Student: The target is a bacterial polymerase nucleotidyl transferase domain-containing protein.

Target sequence: MDVKNKNKKWKSHKSYLEQLEHIGIHVQQAFLFGSYASGKNDEWSDIDLAIVSKDFIGNRFEDRNKIRKITLQVNSDISPMPYRPEDFNDSDYFVKGILKTGIRIV

Starting minibinder: SVMFFIIKQLKYLVEDLKYIAKTEKDYEILKMAQNILRQVKNGEPNTDQIAKLAQKLYKQADEIKENDKKLVVLDLIKKLKRYLRRNQ

The predicted pose of the binder on its target:
Amino acid sequence: MDVKNKNKKWKSHKSYLEQLEHIGIHVQQAFLFGSYASGKNDEWSDIDLAIVSKDFIGNRFEDRNKIRKITLQVNSDISPMPYRPEDFNDSDYFVKGILKTGIRIV
Amino acid sequence: SVMFFIIKQLKYLVEDLKYIAKTEKDYEILKMAQNILRQVKNGEPNTDQIAKLAQKLYKQADEIKENDKKLVVLDLIKKLKRYLRRNQ
């Protein structure tokens, strides 16, 4: 079966992850959360994406800024949240929500 | 809700601006971003003001030499434009 009607935002998120690998960010886990995970998304919704990698340094601004150019260039609908593996656990209230209701895609 | 995540992303951008702000112009941008965040949280955003901020920031972004600051401002412009389209 040849499925041609893939969601444009879905295809863009795969390209985005490939671009992260290209700049040296190996994605160990990725979680879709927010409206896309709950199915309440519309065409204007951000793609909320938690990205877990040992290649992030653990400073929120620097890690966000490291991937900001790729996000803006490749798929500006993505709202990425970078995490080091040791920070991605249920001791963080926000991460607990992602682990509880998110959809793991990597 | 969608508004929860929009508010969160604006909050993170305000934090990014606080992290990098050094000049009087930077603090003017920060004040405007903080005002918009407050309006959105209160459910009474002034779309004309948001549109004017986005236009002002777009013009200023061309003049920004520091890569980190430029990227944050461009990210903010993106979020403001998305908010405006959603609230037409």

Tutor: Every structure and outcome here is a computed prediction, not a laboratory measurement.

Student: Binder Tyr12, in helix 1, rests against target Arg64 and Met81. Should I prioritize mutating tyrosine 12 to serine?

Tutor: No, predicted binding falls. The mutant has no reliable placement, perhaps because serine gives up the ring's packing with little in return.

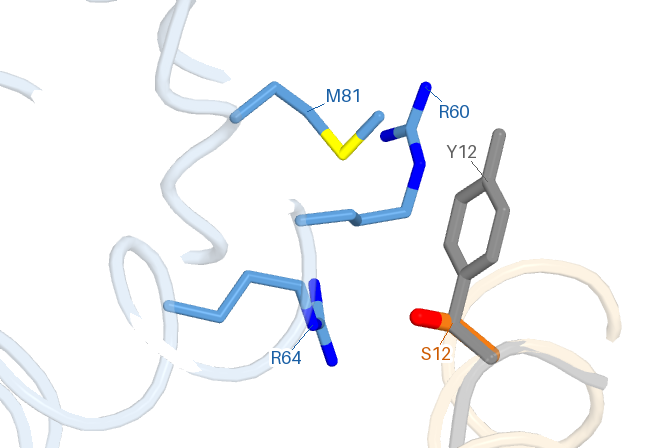
Tyrosine 12 to serine, overlaid on the earlier pose near target Arg60, Arg64 and Met81, with the old side chain gray, the new orange and target residues blue. These views use one predicted model apiece and draw its polar contacts as dashes; the text follows the consensus of the predictions, so the two can differ.

Student: What happens to binding with tyrosine 12 to aspartate instead?

Tutor: It likely rises sharply, making this the best design so far. Asp12 forms salt bridges with target Arg60 and Arg64, packs against Arg64 and makes a backbone hydrogen bond with Arg60. Binder Asp16 also reaches Arg60. A short acid seems to suit this basic patch.

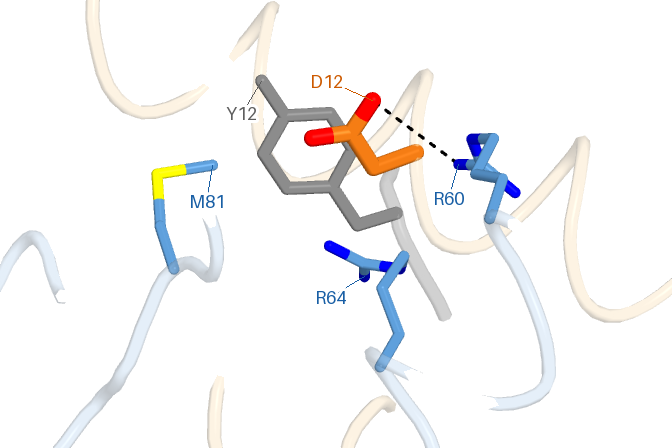
Tyrosine 12 to aspartate, near target Arg60, Arg64 and Met81.

Student: Binder Lys8 lies against target Met81 and Phe94. Might lysine 8 to methionine bind more poorly?

Tutor: Yes, much poorer binding is expected. Methionine touches only Phe94, and binder Asp12 and Asp16 each lose a link to target Arg60, which may contribute.

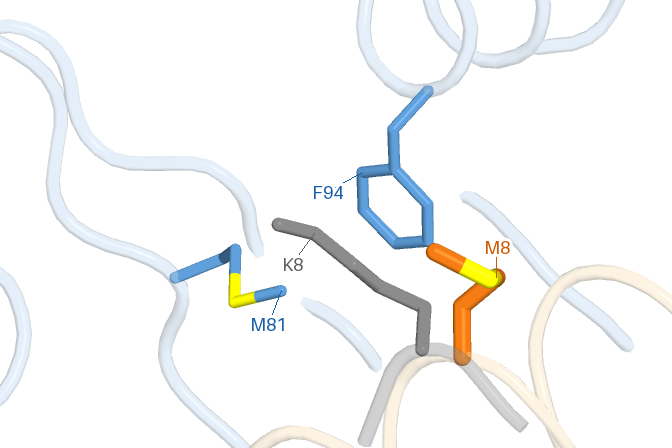
Lysine 8 to methionine, near target Met81 and Phe94.

Student: Does removing that side chain, lysine 8 to glycine, disrupt association?

Tutor: Yes, in this design predicted association suffers badly. Glycine makes no lasting contact, and binder Asp12 loses its backbone hydrogen bond with target Arg60, though these losses need not be the cause.

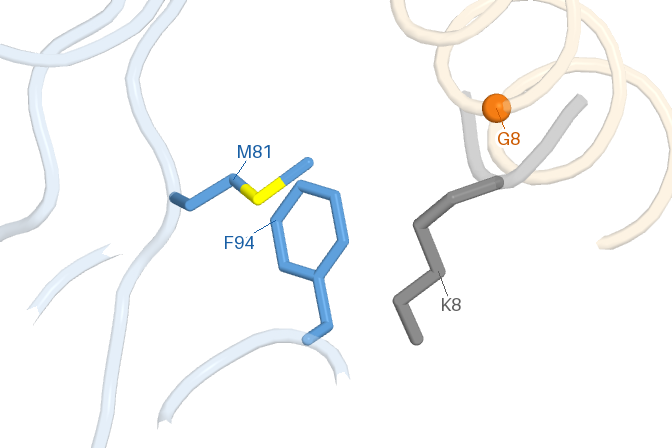
Lysine 8 to glycine, near target Met81 and Phe94.

Student: Binder Asp12 pairs with target Arg60 and Arg64. Does aspartate 12 to glutamate leave affinity intact?

Tutor: No, predicted affinity drops steeply. Glutamate retains only the Arg60 salt bridge. The charge is the same, so fit probably matters here.

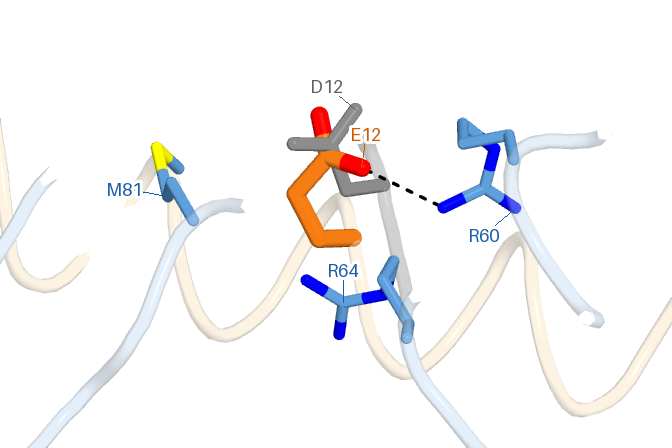
Aspartate 12 to glutamate, near target Arg60, Arg64 and Met81.

Student: In helix 4, binder Leu71 nestles against target Arg68, Lys69 and Leu72. Does leucine 71 to tyrosine weaken the interaction?

Tutor: Yes, the modelled interaction weakens greatly. Tyrosine keeps those neighbors, but target Arg60 loses links to binder Asp12 and Asp16 and sits near the like charge of binder Lys8. The larger ring may shift the binder.

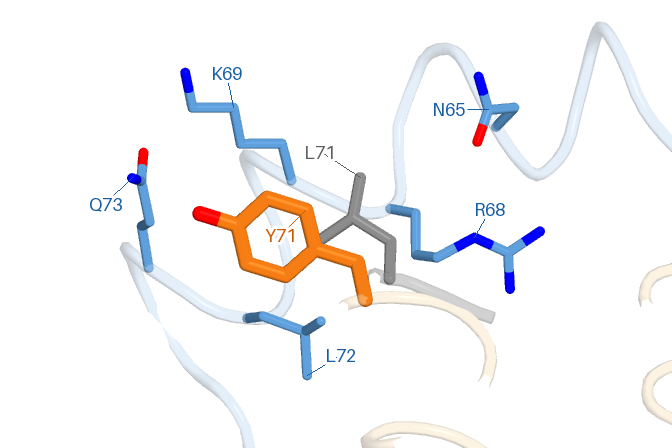
Leucine 71 to tyrosine, near target Arg68, Lys69 and Leu72.

Student: Should I prioritize leucine 71 to glutamine, at the same spot?

Tutor: No, predicted binding falls a long way, with no dependable docking. A polar amide probably replaces leucine's hydrophobic packing poorly.

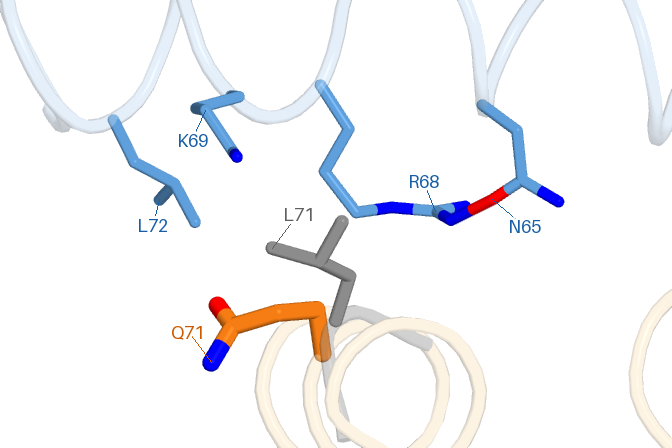
Leucine 71 to glutamine, near target Arg68, Lys69 and Leu72.

Student: Binder Val72 touches target Phe61. What happens with valine 72 to tyrosine?

Tutor: Binding likely goes far down. The complex becomes uncertain, so crowding by the large ring is only a guess.

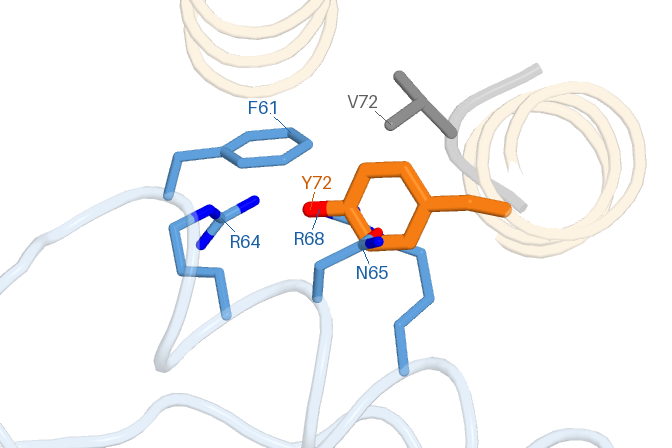
Valine 72 to tyrosine, overlaid on the earlier pose near target Phe61, Arg64, Asn65 and Arg68.

Student: Binder Tyr83, in helix 4, has no consistent target contact. Might tyrosine 83 to leucine bind more poorly?

Tutor: No, it should bind better, and Leu83 joins Asp12 in the best design so far. Leucine has no consistent contact either, so the contacts leave this gain unexplained.

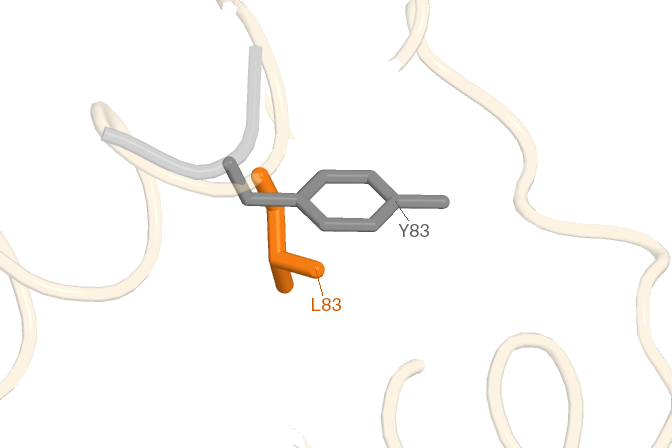
Tyrosine 83 to leucine, with no target residue close enough to draw.

Student: Binder Phe5 sits against target Phe33, Gly34 and Phe94. Does phenylalanine 5 to arginine disrupt association?

Tutor: Yes, severe disruption is predicted. Arginine pairs with target Asp48, but the ring's contacts vanish, and binder Phe4 and Lys8 let go of target Phe94. A salt bridge apparently cannot replace that hydrophobic cluster.

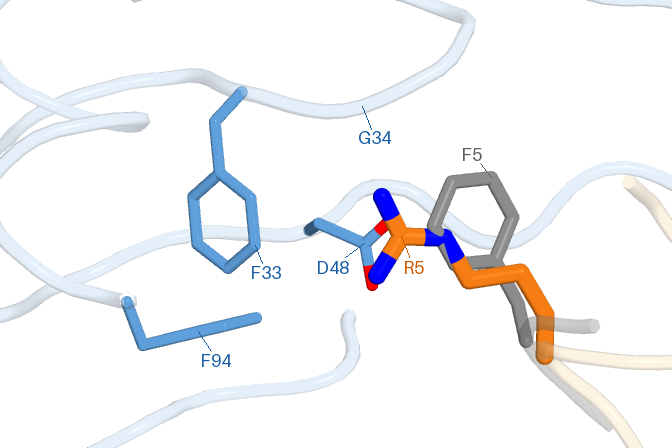
Phenylalanine 5 to arginine, with the old binder overlaid on the new pose near target Phe33, Gly34, Asp48 and Phe94.

Student: Binder Asp16 pairs with target Arg60, Arg64 and Arg68 and touches Phe61. Does aspartate 16 to arginine leave affinity intact?

Tutor: No, computed affinity plunges, and no clear binding mode emerges. A positive charge among those arginines is probably repelled.

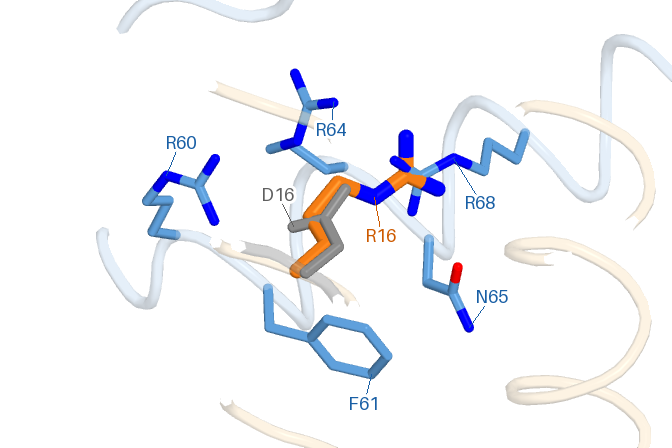
Aspartate 16 to arginine, overlaid on the earlier pose near target Arg60, Phe61, Arg64 and Arg68.

Student: Back at binder Asp12, which bridges target Arg60 and Arg64, does aspartate 12 to glutamine weaken the interaction?

Tutor: No, the predicted interaction is essentially unaffected, and Asp12 stays. Glutamine loses the salt bridges but still packs against target Arg64, while binder Glu15 pairs with that arginine and binder Gln9 meets target Met81. These contacts may compensate, so a charge at 12 seems dispensable here.

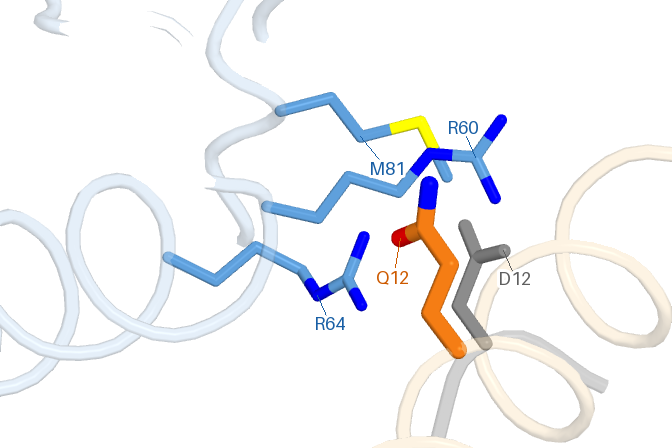
Aspartate 12 to glutamine, near target Arg60, Arg64 and Met81.

Student: With Leu83 in the binder, its Lys8 still touches target Met81 and Phe94. Should I prioritize lysine 8 to glycine in this background?

Tutor: Yes, predicted binding rises, and Gly8 enters the best design so far. It only grazes target Phe94, but binder Phe5 gains target Gly97 and Ile98, and binder Glu15 pairs with target Arg64, while some links to target Arg60 and Asn65 go. Glycine may let the helix settle closer. The same mutation fares badly alongside binder Tyr83, and the contacts do not explain that dependence.

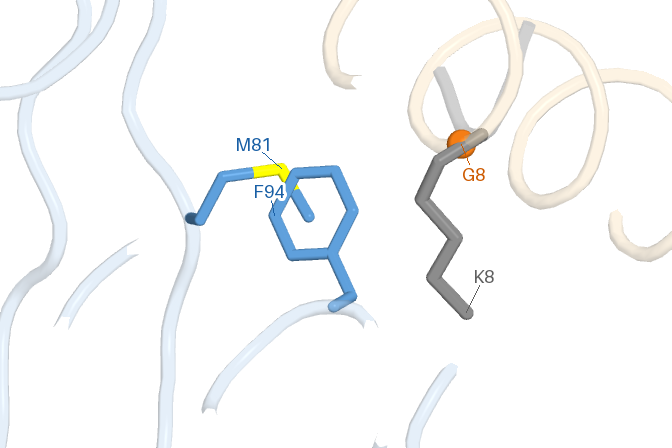
Lysine 8 to glycine, near target Met81 and Phe94.

Student: Binder Phe5 now contacts target Phe33, Gly34, Phe94, Gly97 and Ile98. What happens with phenylalanine 5 to glutamate?

Tutor: Binding likely drops sharply. The mutant finds no convincing position, plausibly because burying a charge in this nonpolar patch is costly.

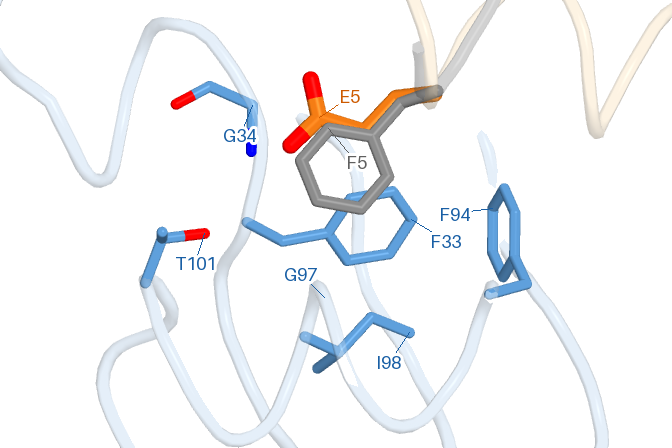
Phenylalanine 5 to glutamate, overlaid on the earlier pose near target Phe33, Phe94 and Ile98.

Student: Binder Lys79 just brushes target Ser79. Might lysine 79 to arginine bind more poorly?

Tutor: Yes, far poorer binding is expected. Arginine hydrogen-bonds to that serine, and binder Asp68 to target Asn65, while binder Glu15 loses its salt bridge with target Arg64. That trade hardly explains so large a fall.

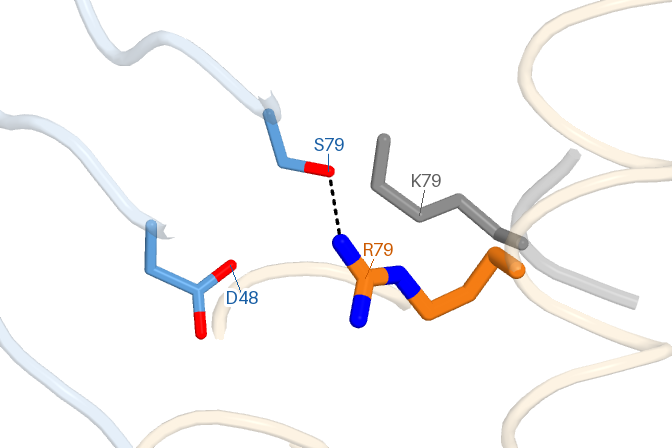
Lysine 79 to arginine, near target Asp48 and Ser79.

Student: Binder Val2 has no regular partner on the target. Does valine 2 to leucine disrupt association?

Tutor: No, modelled association is about the same, so valine stays. Leucine merely skims target Ser35, probably too lightly to matter.

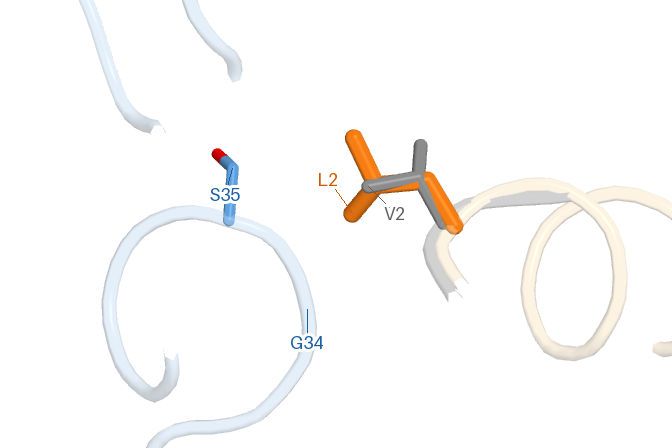
Valine 2 to leucine, near target Gly34 and Ser35.

Student: Binder Ile20 leans on target Phe61. Does isoleucine 20 to valine leave affinity intact?

Tutor: Yes, predicted affinity is essentially intact, and isoleucine is kept. Valine still reaches Phe61, so the extra carbon seems to add little.

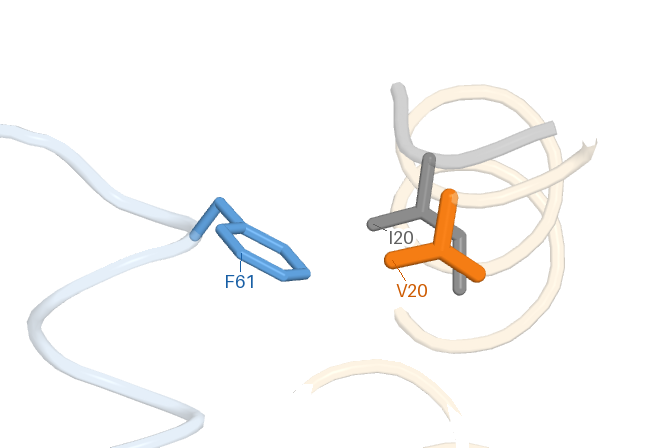
Isoleucine 20 to valine, near target Phe61.

Student: Binder Asp16 now pairs with target Arg64 and Arg68 and touches Phe61. Does aspartate 16 to valine weaken the interaction?

Tutor: Yes, a much weaker interaction is predicted, with no trustworthy arrangement. Since neutral valine fares badly as well as arginine, the acid's salt bridges probably matter.

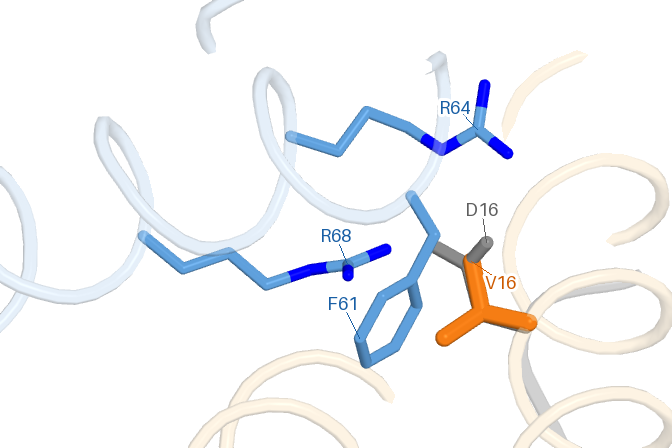
Aspartate 16 to valine, overlaid on the earlier pose near target Phe61, Arg64 and Arg68.

Student: Which design ranks highest overall?

Tutor: The one combining tyrosine 12 to aspartate, tyrosine 83 to leucine and lysine 8 to glycine. It has a confidently modelled interface and is predicted to bind far better than the start.

Its sequence: SVMFFIIGQLKDLVEDLKYIAKTEKDYEILKMAQNILRQVKNGEPNTDQIAKLAQKLYKQADEIKENDKKLVVLDLIKKLKRLLRRNQ

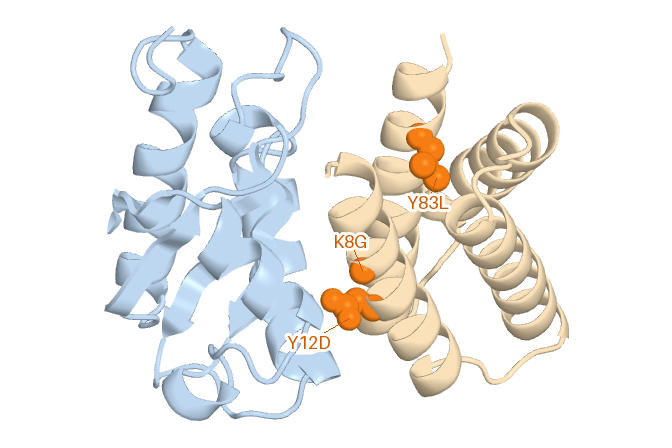
The final complex, with the target pale blue, the binder pale orange and side chains that differ from the start as orange spheres.

Student: What does this target want from a binder?

Tutor: The predictions favor acids on helix 1 facing target Arg60, Arg64 and Arg68: aspartate at 16, and at 12 aspartate, with glutamine comparable in the Leu83 background. They favor phenylalanine at 5 for the hydrophobic patch around target Phe33 and Phe94. On helix 4 they prefer modest aliphatic side chains, leucine at 71 and valine at 72. Binder Val72, Tyr19 and Ile20 all meet target Phe61, and valine also serves at 20. Binder Asp75, Lys78 and Arg82 add polar contacts, though no mutant tests them. Leucine is favored at 83, and glycine at 8 only alongside it.

In the binder, the predictions disfavor a charge at 5, methionine at 8 with Tyr83, serine or glutamate at 12, arginine or valine at 16, tyrosine at 71 or 72, glutamine at 71 and arginine at 79.